# Side-chain replacements in a minibinder against a Cip1-like core domain-containing protein

The target was a Cip1-like core domain-containing protein from leotiomyceta.

Target sequence: MIAHTALALAALPLALGQVSEGFESGWDKTAWPTYAPDCSQGGSVSLDSTTAHSGKNSIRVNGAGGYCGHIFVGTTKVPSGDVYVRTWLKTSKAFTDSHVTFITMPDAAQGAKKHLRMGGQSRILMFNRESDDATLPDLSPQGIATSAPLPANSWQCVEYHLGPDGTLETWLNGKAVAGLTSKAGVANPNAAQWQRSSIKPKVSAIYFGWESYGGDTNTFWYDDIVVSSTRVGCT

Starting binder sequence: MTPAEQLLKLLQEMFAAAKEASDETLELMQRFLETILAEIDAGGGTFLGVTEDSPEYKEILKLSRDTLREVKRIRAARA

This is the structural model for those sequences.
Amino acid sequence: MIAHTALALAALPLALGQVSEGFESGWDKTAWPTYAPDCSQGGSVSLDSTTAHSGKNSIRVNGAGGYCGHIFVGTTKVPSGDVYVRTWLKTSKAFTDSHVTFITMPDAAQGAKKHLRMGGQSRILMFNRESDDATLPDLSPQGIATSAPLPANSWQCVEYHLGPDGTLETWLNGKAVAGLTSKAGVANPNAAQWQRSSIKPKVSAIYFGWESYGGDTNTFWYDDIVVSSTRVGCT
Amino acid sequence: MTPAEQLLKLLQEMFAAAKEASDETLELMQRFLETILAEIDAGGGTFLGVTEDSPEYKEILKLSRDTLREVKRIRAARA
Repeated sequence: MIAHTALALAALPLALGQVSEGFESGWDKTAWPTYAPDCSQGGSVSLDSTTAHSGKNSIRVNGAGGYCGHIFVGTTKVPSGDVYVRTWLKTSKAFTDSHVTFITMPDAAQGAKKHLRMGGQSRILMFNRESDDATLPDLSPQGIATSAPLPANSWQCVEYHLGPDGTLETWLNGKAVAGLTSKAGVANPNAAQWQRSSIKPKVSAIYFGWESYGGDTNTFWYDDIVVSSTRVGCT
Repeated sequence: MTPAEQLLKLLQEMFAAAKEASDETLELMQRFLETILAEIDAGGGTFLGVTEDSPEYKEILKLSRDTLREVKRIRAARA
């Protein structure tokens, strides 16, 4: 009687399509494994008690330069419909002109071993589609102006939405980022590269970390990560 | 160094140097990068002795595309 009731209640939060992690009970490497596709050289992930958005702990990612210097930590517990990814994030260095990735997502819609990438290039936040190297926004002066930098050495809140219809929406510290928007019925004049394809992302994991291609290194901290079927927000 | 590793080093140096390059040098960079990308496309998944699943191939392709985009951006801004 009571055991059956307790098991049903314990399962309910997972059925709502939400996973959250604040690292306050440490780093569960089974639930939050590391990820380093193809190669691994010099990157590291550790629990860090010296800085956090909330509580005492965050997850620290030290990225080495070059593709093989990448390392990520993340989850495969991704909702099947709408996906909202929200993380608090701190970086030790601002983005440069070079492309870097701080969230990578295996994306079956692009083909085997291809990723949807959330990152930085031209000193601003941008999405990159690995299969055709499209960016969102376009990296013209006009497109760059519609995104935002990620301030270094302070906790920032990044959230994005992947809809089953191909919707992509993004918020930085709760404010919508027009250049990081691709949504039916909403014009984005700086999305020409993104609109070359009707690919609708179908991601199987969300991995938080660091990847560079031009030798950049960085330290990233992540805290209060939520992967959900509904909007989370930065409050 | 292998030919793929030599190209990776060159691409990194090109990207870093592009903002300070002359207009003549930028034109040469663009033609070189367009040739590299055409050769990658023509090779059907193999380039300079490495295959499309290798880290070197993936990095060459990404850096070539990124460097070409940056060179074109700088040239357009100076026009």

None of these binders was made or assayed, and all structures and binding effects are computed predictions.

1. The replacement F15→Y added a hydroxyl to a ring in the binder's first helix that rested against target D97 and S98. Predicted binding fell sharply, and the starting binder remained the parent sequence. The design could not be placed reliably on the target, so its contacts were unknown. The site may have had no room for the hydroxyl, or no partner to make up for its burial.

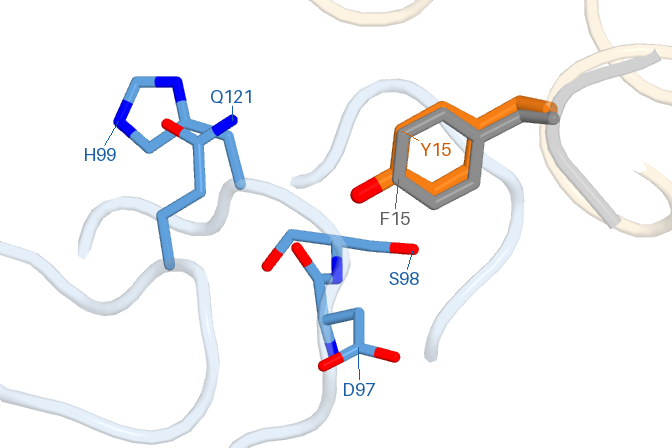
F15→Y laid onto the parent's pose, with the old side chain in gray, the new one in orange and target D97, S98, H99 and Q121 in blue. These views use one predicted model apiece and draw its polar contacts as dashes; the text counts only contacts that most of the models share.

2. In the binder's third helix, E59→A removed a glutamate that lay against target Y67 and hydrogen-bonded to its backbone. The target was predicted to find this design a far tighter partner, and it became the parent sequence. Alanine only grazed target Y67 and Y213, while binder Q12 gained a hydrogen bond to the backbone of Y213. A methyl group probably fitted beside the two tyrosines more easily than a long, strongly hydrated acid.

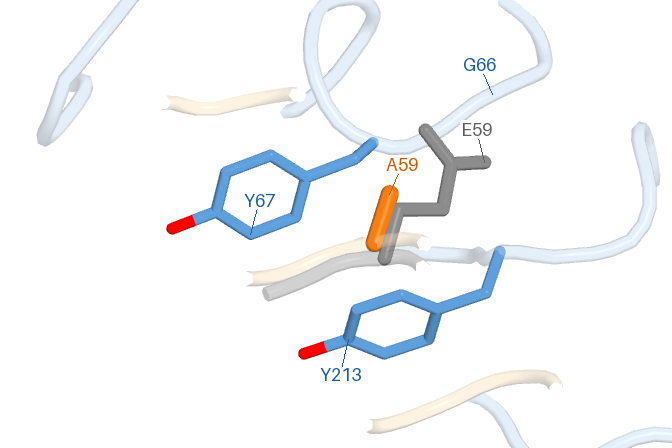
E59→A, with target G66, Y67 and Y213.

3. Farther along that helix, R73→E reversed the charge of a residue in light contact with target I144. Next to the parent sequence, the design bound worse in the prediction and was set aside. The glutamate brushed target L139 instead, and binder K62 no longer lay near the like charge of target R117. These small shifts did not explain the loss.

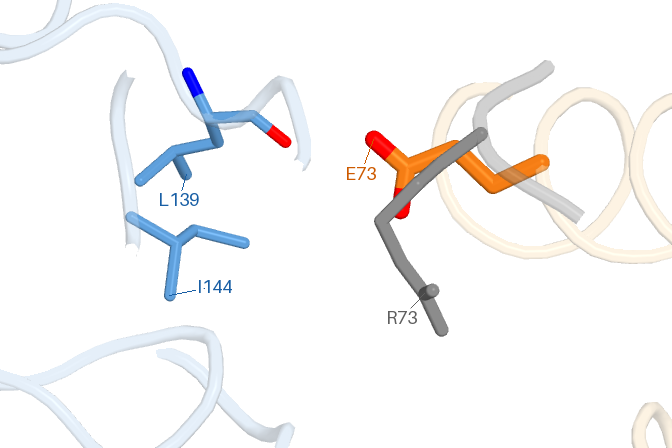
R73→E, with target L139 and I144.

4. The replacement A59→K put a long, positive side chain where alanine had grazed target Y67 and Y213. It greatly weakened the computed affinity, so alanine was kept. Lysine lay against Y67, and binder Q12 lost its hydrogen bond to the target backbone. Since glutamate had also fared poorly here, the likely difficulty was a long, charged side chain of either sign.

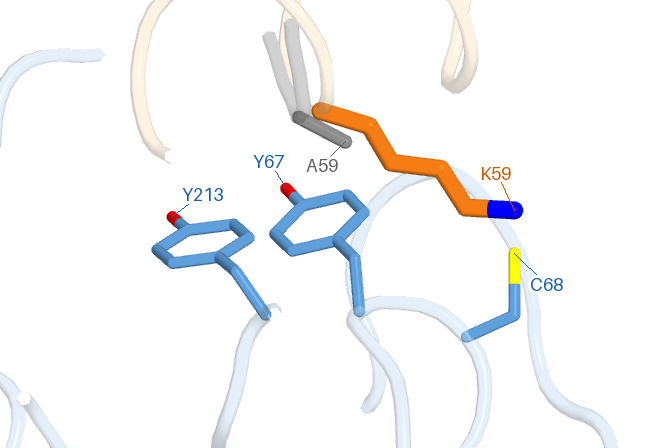
A59→K, with target Y67, C68 and Y213.

5. With R73→Y, an aromatic ring took the place of the arginine that just reached target I144. So edited, the binder was expected to bind less strongly, and the parent sequence stood. Tyrosine settled against target P141, while the bond from binder Q12 to target Y213 disappeared. The ring's packing apparently did not make up for arginine's reach or charge.

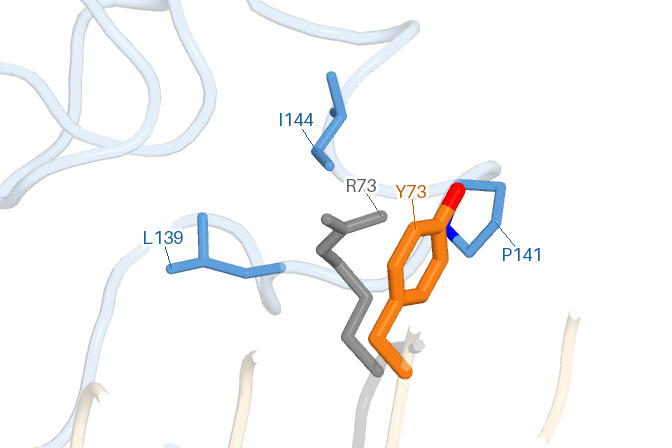
R73→Y, with target L139, P141 and I144.

6. The replacement R73→V exchanged the same arginine, at the edge of target I144, for a short, branched residue. Predicted binding dropped steeply, and arginine stayed. Valine met target L139, binder D66 gained a hydrogen bond to target H99, and binder R69 reached target T135. In the binder's first helix, however, Q12 lost its bond to target Y213 and F15 its contact with target D97. The binder may have shifted at that helix's expense, and valine's low helix propensity may have added to the cost.

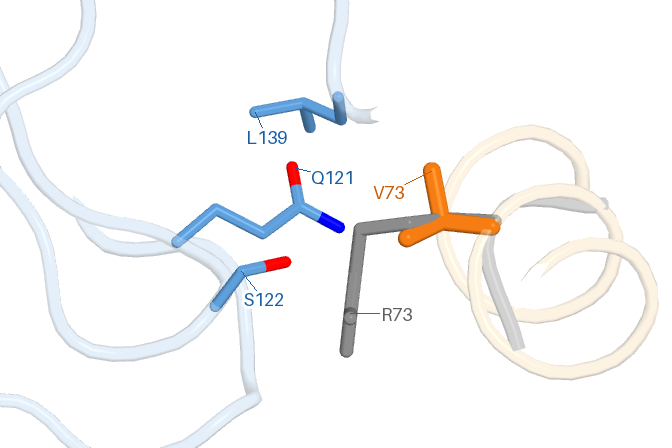
R73→V, with the parent binder laid onto the new pose beside target Q121, S122 and L139.

7. Near the beginning of the third helix, P55→W greatly enlarged a residue that sat against target D38, C39, Y67 and C68. The target was predicted to find it an essentially unchanged partner, and the replacement was not carried forward. Tryptophan kept all of these contacts except the one with D38. The position seemed open enough to accept bulk without profiting from it.

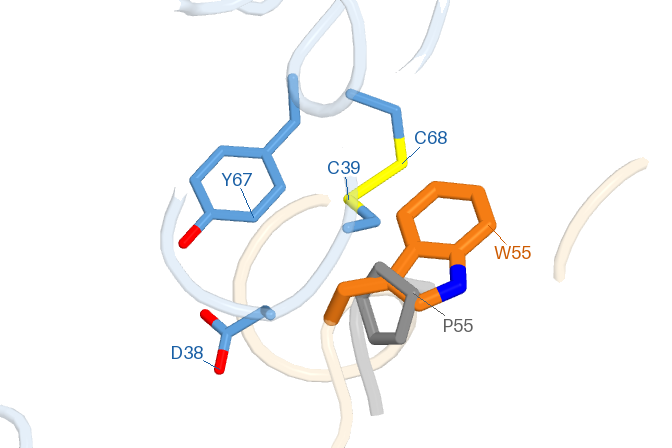
P55→W, with target D38, C39, Y67 and C68.

8. The replacement A59→G deleted the methyl group that lightly touched target Y67 and Y213. Compared with the parent sequence, the design was modelled as binding worse and was dropped. Glycine held no lasting contact with the target, and binder Q12 lost its bond to target Y213. Smallness alone thus seemed insufficient: alanine probably supplied both a little nonpolar surface and a steadier helix.

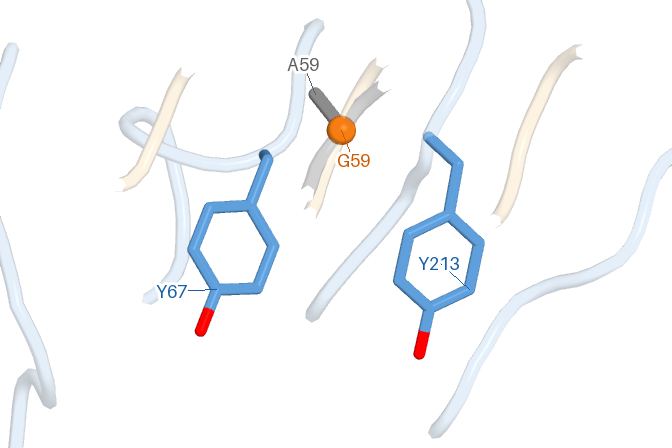
A59→G, with target Y67 and Y213.

9. In the first helix, Q12→M removed the amide that hydrogen-bonded to the backbone of target Y213. This left the computed affinity about as it was, and glutamine was retained. Methionine rested against target G214, so packing may have substituted for the polar contact. The result also cautioned against blaming other designs' losses on that hydrogen bond alone.

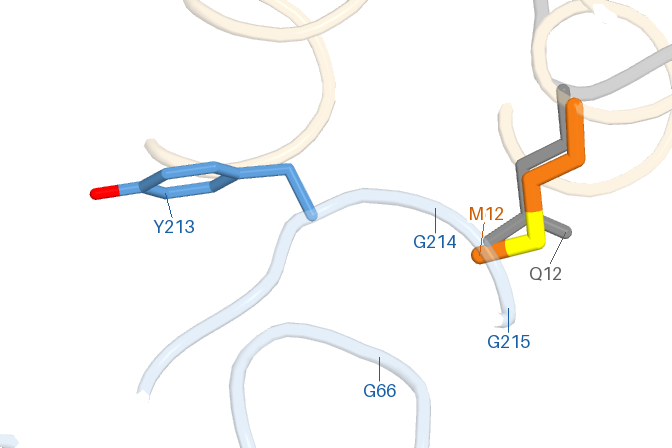
Q12→M, with target G66, Y213, G214 and G215.

10. The replacement F15→S traded the ring lying on target D97 and S98 for a small polar group. With this change the binder was predicted to hold the target less strongly, and phenylalanine stayed. Serine made only a glancing contact with S98, although binder K62 gained a hydrogen bond to target N128. Taken with the tyrosine design, this suggested that the target loop suited a broad, wholly nonpolar side chain.

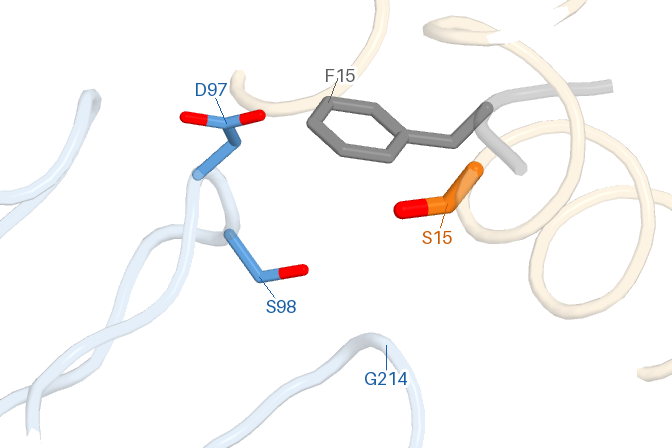
F15→S, with target D97, S98 and G214.

11. In the third helix, K58→A truncated a lysine that lay along target D38 and formed a salt bridge with it. Modelled binding went down a long way, and the parent sequence was kept. Alanine scarcely reached target Y67, and binder Q12 lost its bond to target Y213. The missing charge pair was the likeliest cause, since a methyl group could neither reach nor complement the aspartate.

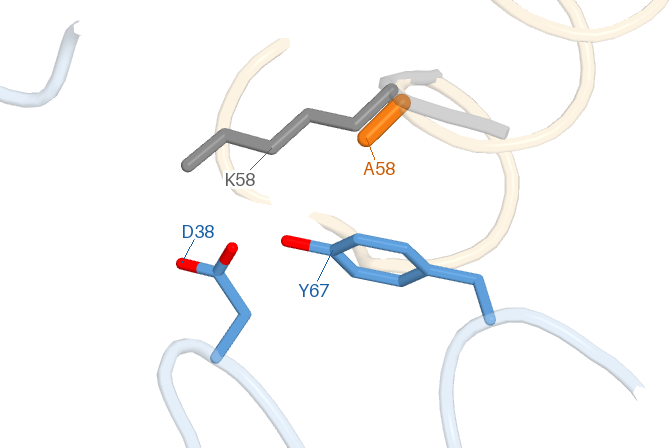
K58→A, with target D38 and Y67.

12. The replacement E70→H changed a third-helix glutamate that sat close to another acid, target D97. In the prediction, the target found this design a tighter partner, and it became the parent sequence, now carrying A59 and H70. Histidine lay directly against D97. The gain probably came from exchanging repulsion between two carboxylates for a compatible contact.

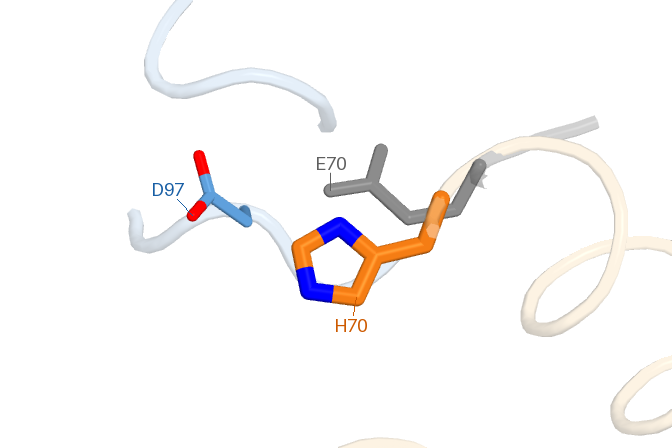
E70→H, with target D97.

13. One helical turn earlier, D66→N neutralized an aspartate that hydrogen-bonded to target Q121 and lay near the negative charge of target D133. Next to the parent sequence, the design was computed to bind worse, so aspartate was retained. Asparagine only skimmed target H99, Q121 and D133. Binder E56 and K62 gained hydrogen bonds to target Y67 and N128, respectively, while binder P55 lost contact with target C39. The aspartate's hydrogen bonding was apparently worth more than relief from the nearby like charge.

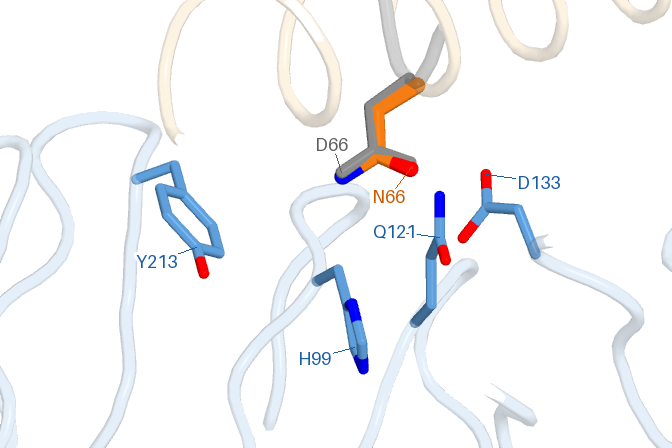
D66→N, with target H99, Q121, D133 and Y213.

14. The replacement K62→L made a third-helix position nonpolar. The lysine had touched target H99 and Y213, hydrogen-bonded to H99 and formed a salt bridge with target D133, all close to the positive charge of target R117. The change severely weakened the predicted affinity and was not kept. Leucine lay against R117 and Y213 but could make neither polar bond. Binder D53 gained a salt bridge to target K113, binder R65 and D66 gained hydrogen bonds to the target's E130 backbone and H99, respectively, and binder Q12 drew away from target G214. Leaving polar target groups beside a hydrocarbon probably cost more than these new contacts returned.

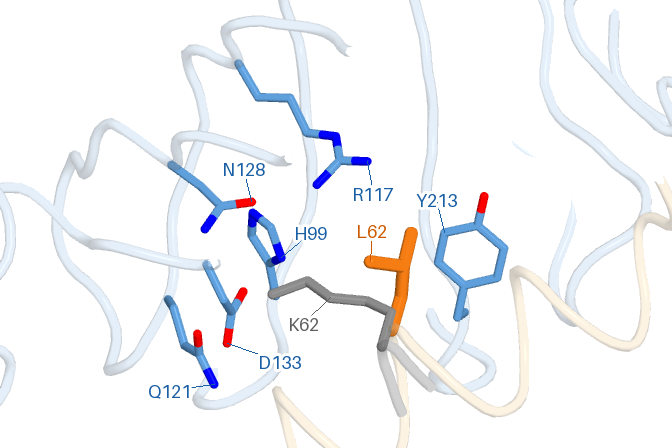
K62→L, with target H99, R117, Q121, N128, D133 and Y213.

15. With K62→Q, a neutral amide replaced the same lysine, which had bonded to target H99 and D133 beside target R117. So edited, the binder was expected to bind more strongly, and the replacement was carried forward. Glutamine hydrogen-bonded to both R117 and D133 and lay against R117 and target Y213. Binder E56, R65 and D66 gained hydrogen bonds to the target's Y67, E130 backbone and H99, respectively. The leucine design had also removed the repulsion and gained the latter two bonds, so glutamine's advantage likely lay in pairing with both a positive and a negative neighbor.

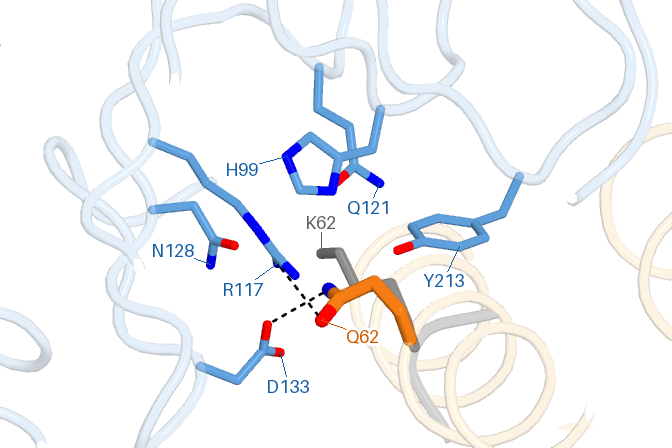
K62→Q, with target H99, R117, Q121, N128, D133 and Y213.

The best design overall was design 15, which combined E59→A, K62→Q and E70→H. It was predicted to bind far better than the starting binder, and its interface was modelled with confidence.

Final binder sequence: MTPAEQLLKLLQEMFAAAKEASDETLELMQRFLETILAEIDAGGGTFLGVTEDSPEYKAILQLSRDTLRHVKRIRAARA

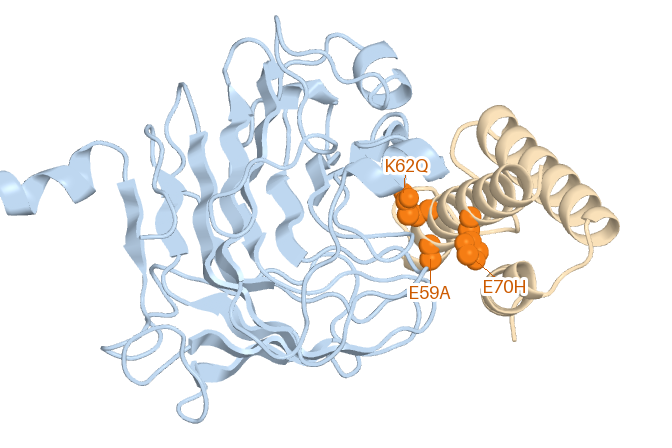
The whole final complex, with the target in pale blue, the binder in pale orange and binder A59, Q62 and H70 as orange spheres.

For this target, the predictions favored an interface carried by the binder's third helix and supported by its first. In the third helix, they favored lysine at 58 to pair with target D38, alanine at 59 beside target Y67 and Y213, and a neutral hydrogen-bonding amide at 62 between target R117 and D133. They also preferred aspartate at 66 near target H99 and Q121, and histidine over glutamate at 70 against target D97. Arginine outperformed every alternative tried at 73, and in the final model it hydrogen-bonded to target S122 and rested on target I144. In the first helix, phenylalanine at 15 best suited target D97 and S98. Binder K19, D53 and R69 formed salt bridges with target D97, K113 and D133, respectively, but were never varied, while binder positions 12 and 55 each tolerated the one replacement tried.

The predictions disfavored tyrosine or serine at binder position 15, truncation at 58, glycine or a long charged residue at 59, and leucine amid the polar groups around 62. Removing a charge that faced a like charge was favored at 62 and 70 when the new side chain suited its neighbors, but not when it gave up hydrogen bonds and made none of its own, as with L62 and N66.